# Reading a nanobody interface with a PemK/MazF toxin

The starting design was a 122-residue nanobody, modelled against a PemK/MazF family toxin from a type II toxin-antitoxin system.

Target: MYEAQQGDLIWLNFTPSFGREMRGKHPALVVSSNAYNRKTNYIIVCPITSGGNDFSGYIPLHGYKIHGRVNATQIHSFDTDRMVSKEFIDRLRGEDFLLVKQILDYSLEIDF

Starting design: QVQLVESGGGLVQPGGSLRLSCAASGFNFRYWLLTWVRQAPGKGPEWIADIYYTLKKYRDDSTKGRFTISRDNAKNTLYLQMTSLKPEDTALYYCTAHLGRGGRSSGGFAYRGPGTQVTVSS

A model of the two together, with the target as the first chain:
Amino acid sequence: MYEAQQGDLIWLNFTPSFGREMRGKHPALVVSSNAYNRKTNYIIVCPITSGGNDFSGYIPLHGYKIHGRVNATQIHSFDTDRMVSKEFIDRLRGEDFLLVKQILDYSLEIDF
Amino acid sequence: QVQLVESGGGLVQPGGSLRLSCAASGFNFRYWLLTWVRQAPGKGPEWIADIYYTLKKYRDDSTKGRFTISRDNAKNTLYLQMTSLKPEDTALYYCTAHLGRGGRSSGGFAYRGPGTQVTVSS
């Protein structure tokens, strides 16, 4: 049985959604820790988009089976039932994950 | 050998401008959270600005709009462009670089340079 691991690139169903939220099936990066993923029925993910204008919160994917840019400013906690397939497509290299981590830290850093 | 070395400080009149540099050796800035901090005599450290890869956060209301953080990853150099300088900006300015867990907090690896003095006086 596939368990999502931190750094996995997977397909998720983003529907149901509201307003400007993404809809339909899109690739995403698992950013939640392995312990979190095992202990809960949830994963925390950032969506991957293709095309469009540059945005400073995007991290481009080069040399992966999934193409596009990780939107690390858009964080979702999703039930694993949103996974389109129960399989690993590709996995982000550690150095690329460090770039994503910086953007996550921007969003979550303590201001007080 | 990992080093951070600041430069570009000095004596400047009120209303003037300076550009501080923080040159790194021994590691690649691209993967690190980068900050500018200042400390005036008798005061605690004051965080001015951070760079999170492509995103910037300005921490200090008194310098916001006057100071700009930037970096050049090809030169492994962090910058602080300062304009409209005031006497209260007088301080030792230094950069920090953080890798790993916790960002600016005490977790993970952090490096700090010795600083460059900025003095704003008539």

All structures and outcomes here were computed, not measured. Numbering is sequential along each chain, without an antibody scheme.

The binder sat on a target helix, mainly through CDR2, the second of its three binding loops. Its Tyr52 lay against target Gln102, Asp105 and Tyr106, and its Tyr53 against target Ile59, Leu99, Gln102 and Ile103. Binder Thr54, Leu55 and Lys57 extended the contact to neighbouring target loops. In CDR1, Arg30 and Tyr31 touched target Leu99, while the binder's own Leu99, in CDR3, met target Leu98. The backbones of binder residues 30, 31 and 53 all hydrogen-bonded to target Gln102. This design was the first running best.

## Design 1: Tyr53→Val + Leu99→Arg + Arg101→Leu

With these edits, predicted affinity decreased relative to the running best. No reliable pose emerged. Valine may have been too short to replace binder Tyr53 against a largely hydrophobic patch, and arginine put a charge where leucine had met target Leu98. Binder Arg101 had made no consistent contact.

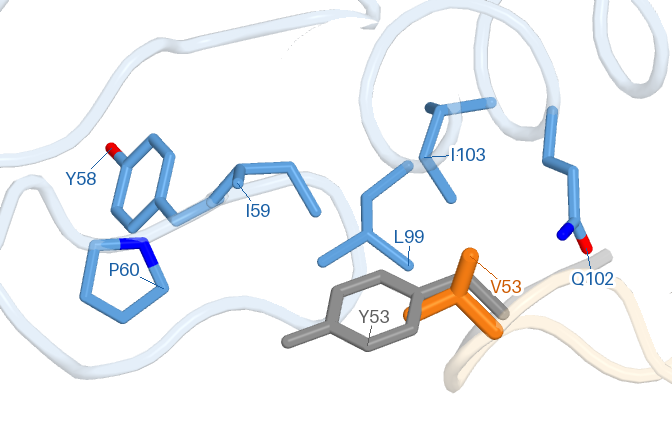
Tyr53→Val near target Ile59, Leu99 and Ile103, with the old side chain gray, the new one orange and target residues blue. Each close-up shows one of several predicted models, with close polar atoms joined by dashes; the text counts only contacts that most of the models share.

## Design 2: Tyr52→His + Leu99→Ile

Should the binder carry this pair, its affinity was predicted to fall sharply. Its placement was uncertain. Isoleucine kept binder position 99 hydrophobic, so the likelier cause was histidine, smaller and more polar than the tyrosine that had rested on target Tyr106.

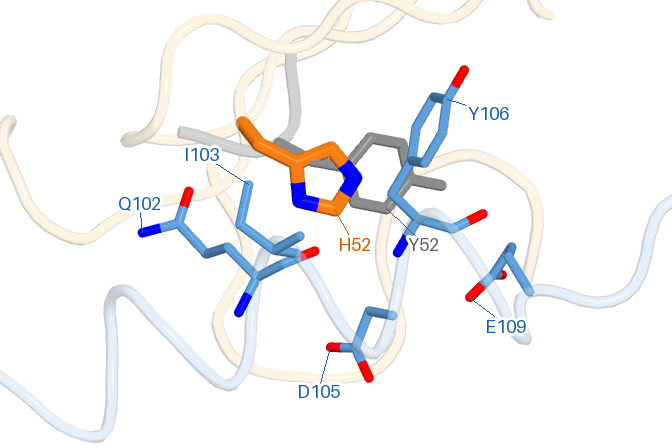
Tyr52→His, overlaid on the earlier pose, near target Gln102, Asp105 and Tyr106.

## Design 3: Tyr53→Lys + Thr54→Asn

Incorporating these edits greatly reduced predicted affinity and left no dependable pose. Lysine would bring a charge to target Ile59 and Ile103, probably a costly place to shed water. Asparagine may also have disturbed the hydrogen bond from binder Thr54 to the backbone of target Ser56.

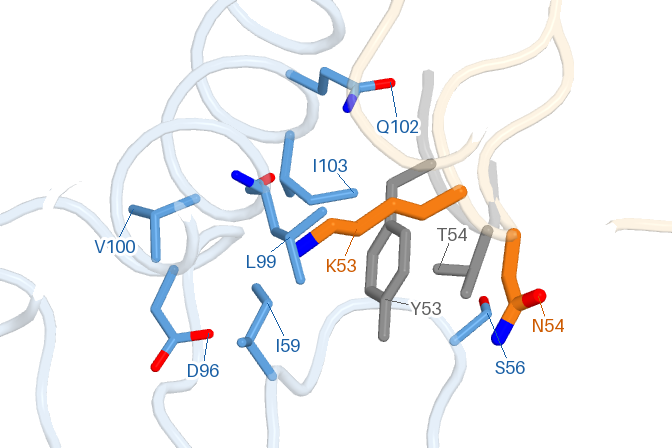
Tyr53→Lys + Thr54→Asn, overlaid on the earlier pose, near target Ser56, Ile59 and Ile103.

## Design 4: Arg30→Ile + Ile51→His

This variant gave a large predicted affinity loss and could not be placed reliably. Binder Arg30 had leaned on target Leu99, while binder Ile51 had only grazed target Gln102. Those contacts explained little, although a polar ring at position 51 might have unsettled the base of CDR2.

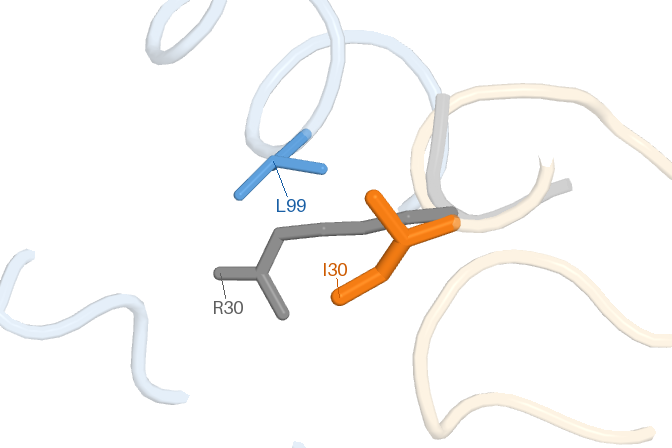
Arg30→Ile, overlaid on the earlier pose, beside target Leu99.

## Design 5: Arg30→Trp + Arg59→Met + Leu99→Gln

Against the target, this variant was predicted to perform far worse than the running best. Its pose was unresolved. Tryptophan may have crowded target Leu99, and glutamine offered target Leu98 a more polar partner. Methionine removed a positive charge that had lain loosely beside target Glu109 and Asp111.

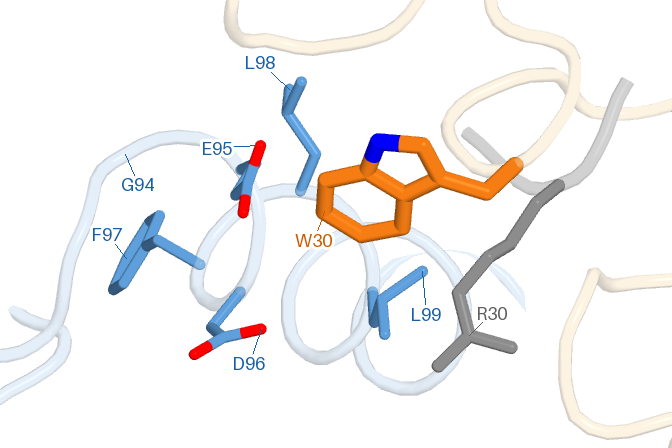
Arg30→Trp, overlaid on the earlier pose, near target Glu95, Leu98 and Leu99.

## Design 6: Thr54→Asn + Lys57→Ala

With this pair, predicted affinity dropped far below the running best, and no convincing pose remained. Binder Lys57 had done three jobs: resting against target Tyr106, hydrogen-bonding to its backbone and forming a salt bridge with target Asp111. Alanine lacks both the reach and the charge, though the edit beside target Ser56 may have contributed.

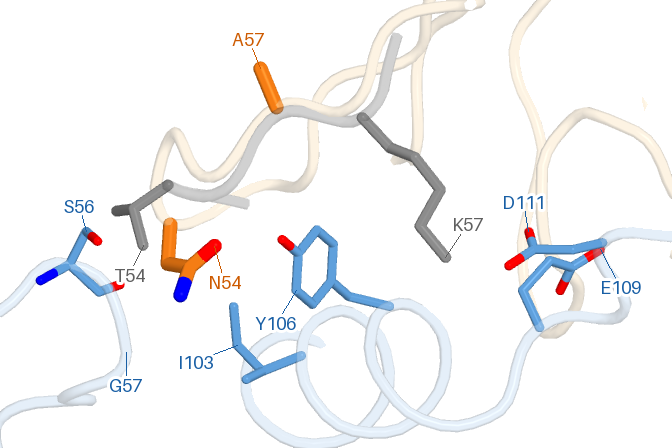
Thr54→Asn + Lys57→Ala, overlaid on the earlier pose, near target Ser56, Tyr106 and Asp111.

## Design 7: Arg30→Ser + Leu33→Phe + Arg59→Ile

Should the binder carry these edits, its affinity was expected to fall steeply. No trustworthy pose showed why. Serine offered target Leu99 less surface, and phenylalanine added bulk near target Gln102. Removing two arginines may also have weakened attraction to the site's acidic residues.

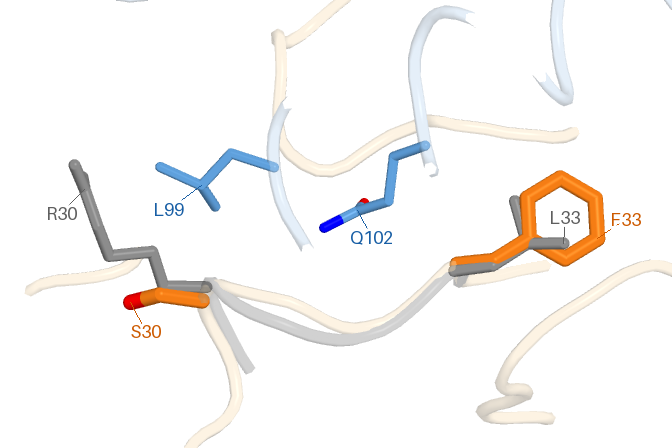
Leu33→Phe + Arg30→Ser, overlaid on the earlier pose, near target Leu99 and Gln102.

## Design 8: Trp32→Tyr + Tyr52→Leu + Tyr53→Ile

Incorporating this trio cut predicted affinity severely and left the pose in doubt. Binder Trp32 had only brushed target Gln102, whereas both tyrosines had lain across the helix. Leucine and isoleucine are hydrophobic but lack a broad, flat face, suggesting that shape mattered here.

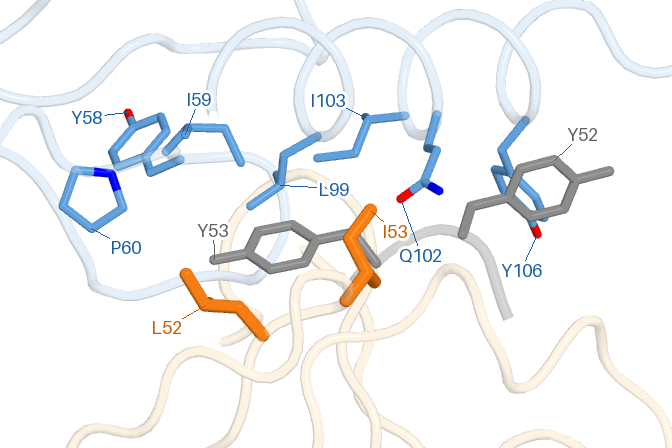
Tyr53→Ile + Tyr52→Leu near target Ile59, Gln102, Ile103 and Tyr106.

## Design 9: Tyr31→Leu + Thr54→Asn + Lys57→Ala

This variant showed a large predicted loss, with no credible placement. It repeated design 6 and also removed the ring that had touched target Glu95 and Leu99. Because the other two edits had already fared badly together, leucine's effect could not be separated.

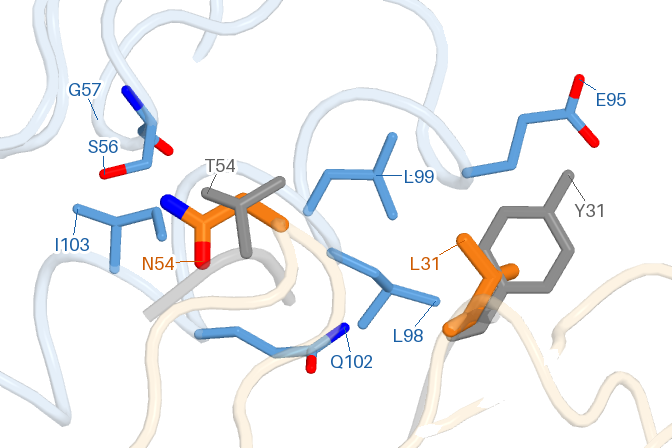
Tyr31→Leu + Thr54→Asn, overlaid on the earlier pose, near target Ser56, Glu95 and Leu99.

## Design 10: Leu33→Gln + Leu55→Tyr

This variant was predicted to perform about on par with the running best and was not kept. Binder Gln33 settled against target Gln102. Binder Tyr55 retained target Ile103 and Tyr106 as partners and exchanged Ser56 for Gly57 and Thr73. Binder Tyr53 gained a hydrogen bond to the backbone of target Tyr58 but stopped packing against Gln102, so the changes may have cancelled.

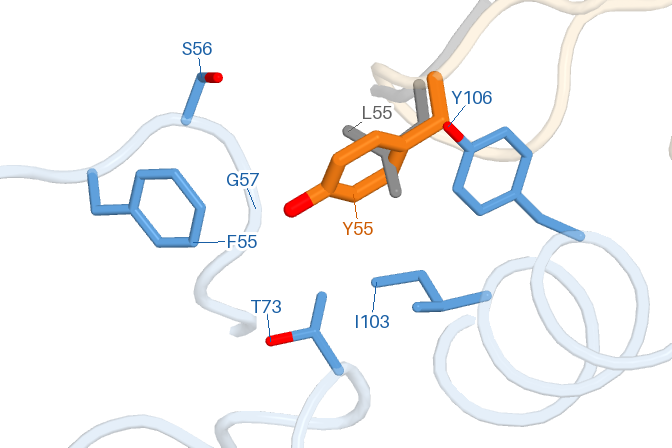
Leu55→Tyr near target Gly57, Thr73, Ile103 and Tyr106.

## Design 11: Arg30→Trp + Tyr53→Met + Leu99→Phe

With these edits, computed affinity decreased greatly, and the pose was uncertain. Flexible methionine probably replaced the ring of binder Tyr53 poorly, although the new aromatics near target Leu98 and Leu99 could also have crowded the helix.

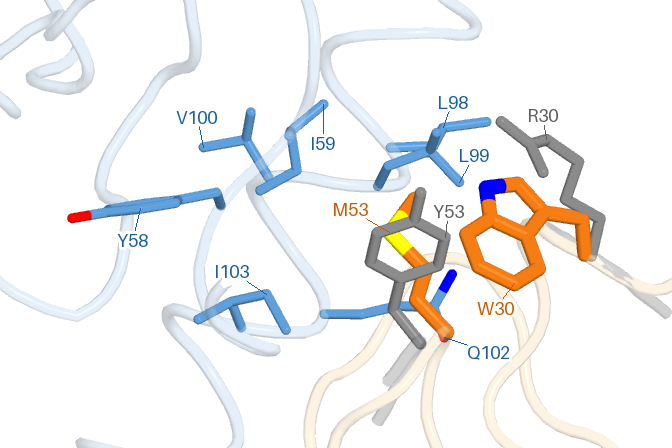
Tyr53→Met + Arg30→Trp, overlaid on the earlier pose, near target Ile59, Leu99 and Ile103.

## Design 12: Tyr52→Leu + Leu55→Gly

Should the binder carry this pair, its affinity was predicted to fall a long way. No firm pose emerged. Both original side chains had touched target Tyr106, so shrinking one and deleting the other probably uncovered it. Glycine may also have loosened CDR2.

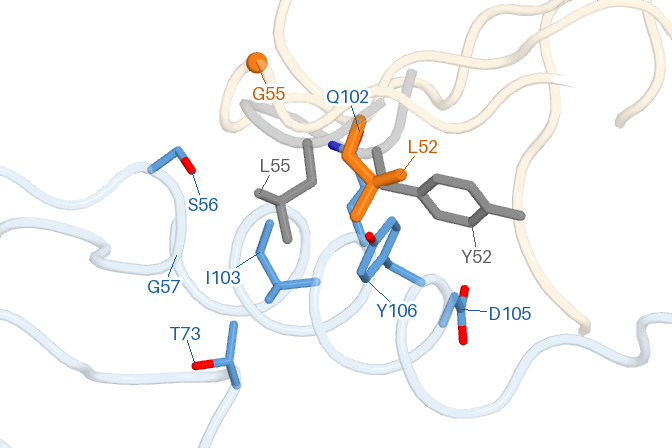
Tyr52→Leu + Leu55→Gly, overlaid on the earlier pose, near target Ser56, Ile103 and Tyr106.

## Design 13: Arg30→Tyr + Gly102→Asn

Incorporating these edits left predicted affinity about unchanged, so the start remained the running best. Binder Tyr30 still touched target Leu99 but lacked the backbone hydrogen bond to target Gln102. Binder position 102 lost a marginal contact with target Glu109. Neither interaction appeared essential.

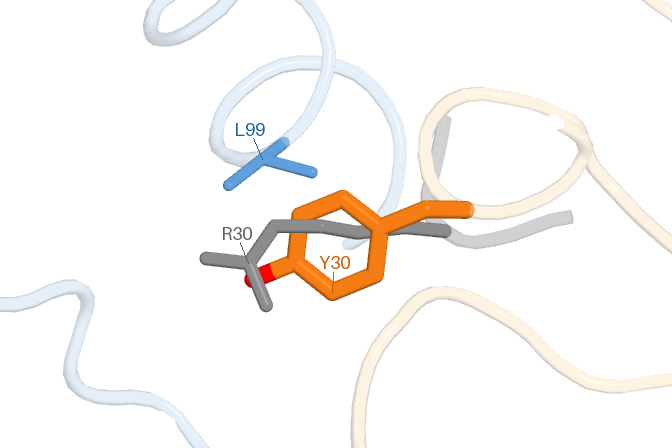
Arg30→Tyr beside target Leu99.

## Design 14: Leu33→Lys + Ile51→Leu

This variant gave a predicted affinity gain and became the running best. Binder Leu33 had hardly reached target Gln102, but lysine formed a salt bridge with target Glu109, which binder Tyr52 now also touched. Binder Leu51 stayed marginal and, unlike the earlier histidine, hydrophobic. The charge pair was a plausible cause, but neither edit was tested alone.

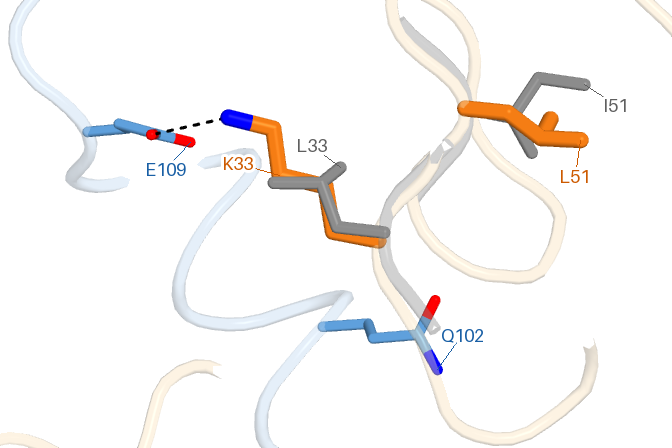
Leu33→Lys + Ile51→Leu near target Gln102 and Glu109.

## Design 15: Arg30→Ile + Tyr31→Gly + Leu99→His

Against the target, this variant was predicted to outperform the running best, and replaced it. Binder positions 30 and 31 kept their backbone hydrogen bonds to target Gln102, which need no particular side chain, and binder His99 still met target Leu98. Yet the Tyr31 packing vanished, as did the salt bridge and packing at target Glu109. The contacts did not explain the gain. Arg30→Ile, also present in design 4, was evidently tolerable in this setting.

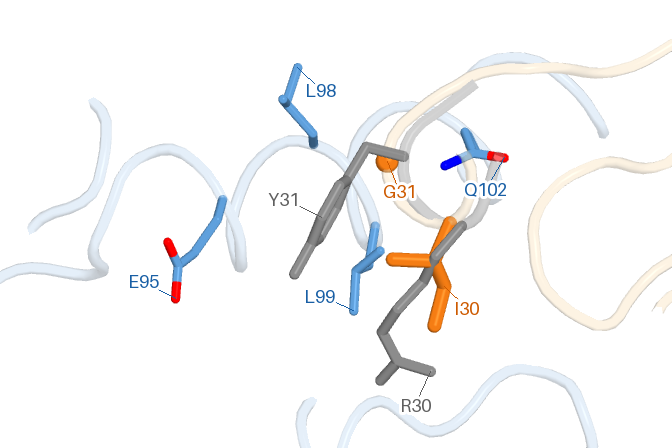
Tyr31→Gly + Arg30→Ile near target Glu95, Leu98, Leu99 and Gln102.

## Design 16: Gly31→Tyr + Lys33→Arg

With this pair, predicted affinity increased over the running best, and both edits were carried forward. Binder Tyr31 again covered target Glu95, Leu98 and Leu99, though its backbone bond to Gln102 was lost. Binder Arg33 only skimmed target Gln102. The restored ring seemed the likelier contributor, but was not isolated.

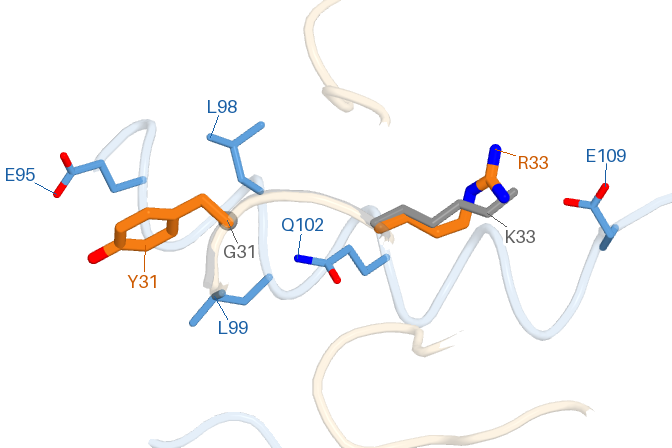
Gly31→Tyr + Lys33→Arg near target Glu95, Leu98, Leu99 and Gln102.

## Design 17: Leu51→Phe + Lys57→Val + Gly100→Arg

Should the binder carry these edits, its affinity was expected to fall far below that of design 16. Binder Val57 still touched target Tyr106 but lost the hydrogen bond to its backbone and the salt bridge with target Asp111. Binder positions 51 and 100 remained peripheral, suggesting that lysine's charged tip mattered.

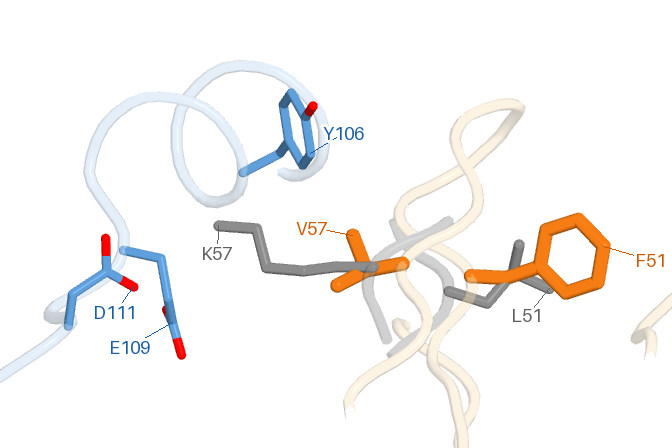
Lys57→Val + Leu51→Phe near target Tyr106, Glu109 and Asp111.

## Design 18: Tyr31→Arg + Arg33→His + Leu55→Trp

Incorporating these edits sharply reduced predicted affinity relative to design 16. Binder Trp55 added contacts with target Phe55, Gly57 and Thr73 and hydrogen-bonded to Ser56, while binder Arg59 paired with target Glu109. Binder Arg31 regained the backbone bond to target Gln102 but left Leu99, and binder Thr54 stopped packing against target Ser56. These shifts did not readily explain so large a loss.

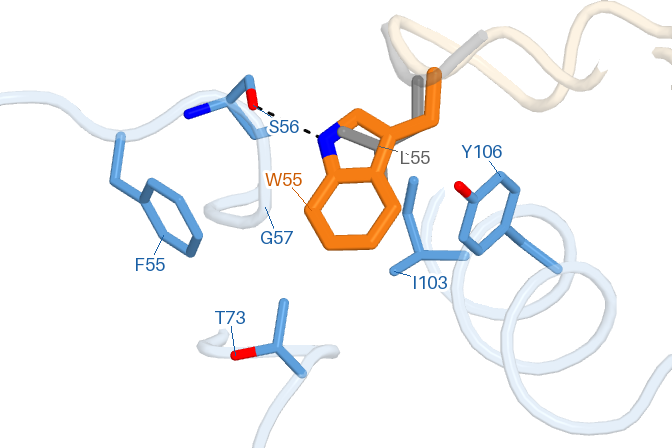
Leu55→Trp near target Phe55, Ser56, Thr73 and Tyr106.

## The overall best

Design 16 ranked highest, far above the start in predicted affinity, with a moderately confident interface. Its net edits were Arg30→Ile + Leu33→Arg + Ile51→Leu + Leu99→His.

Final design: QVQLVESGGGLVQPGGSLRLSCAASGFNFIYWRLTWVRQAPGKGPEWIADLYYTLKKYRDDSTKGRFTISRDNAKNTLYLQMTSLKPEDTALYYCTAHHGRGGRSSGGFAYRGPGTQVTVSS

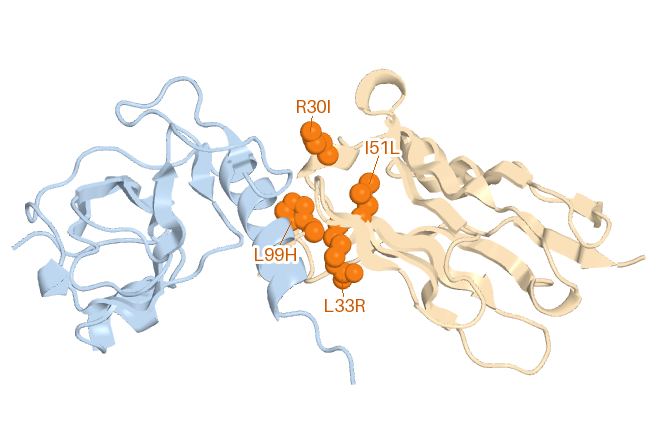
The final complex, with the target pale blue, the binder pale orange and side chains that differ from the start as orange spheres.

## What this target wants from a binder

Because edits always came in groups, preferences at single positions remain inferences. The predictions favored an intact CDR2 contact surface: Tyr52 against target Tyr106, hydrogen-bonded in the final model to Glu109; Tyr53 on the hydrophobic patch around target Ile59 and Ile103; small, polar Thr54 at target Ser56; and long, positive Lys57 reaching target Asp111. Leucine suited binder position 55, where tyrosine also appeared tolerable.

Around that core, they favored a binder with aromatic Tyr31 over target Leu98 and Leu99, although glycine was accepted, and Ile30 offering its backbone to target Gln102. An aliphatic residue at binder position 51, a positive one at 33 and histidine at 99 accompanied the gains. The predictions argued against replacing either CDR2 tyrosine, removing the charge of Lys57, or assuming that a bulkier side chain with more contacts would bind more tightly.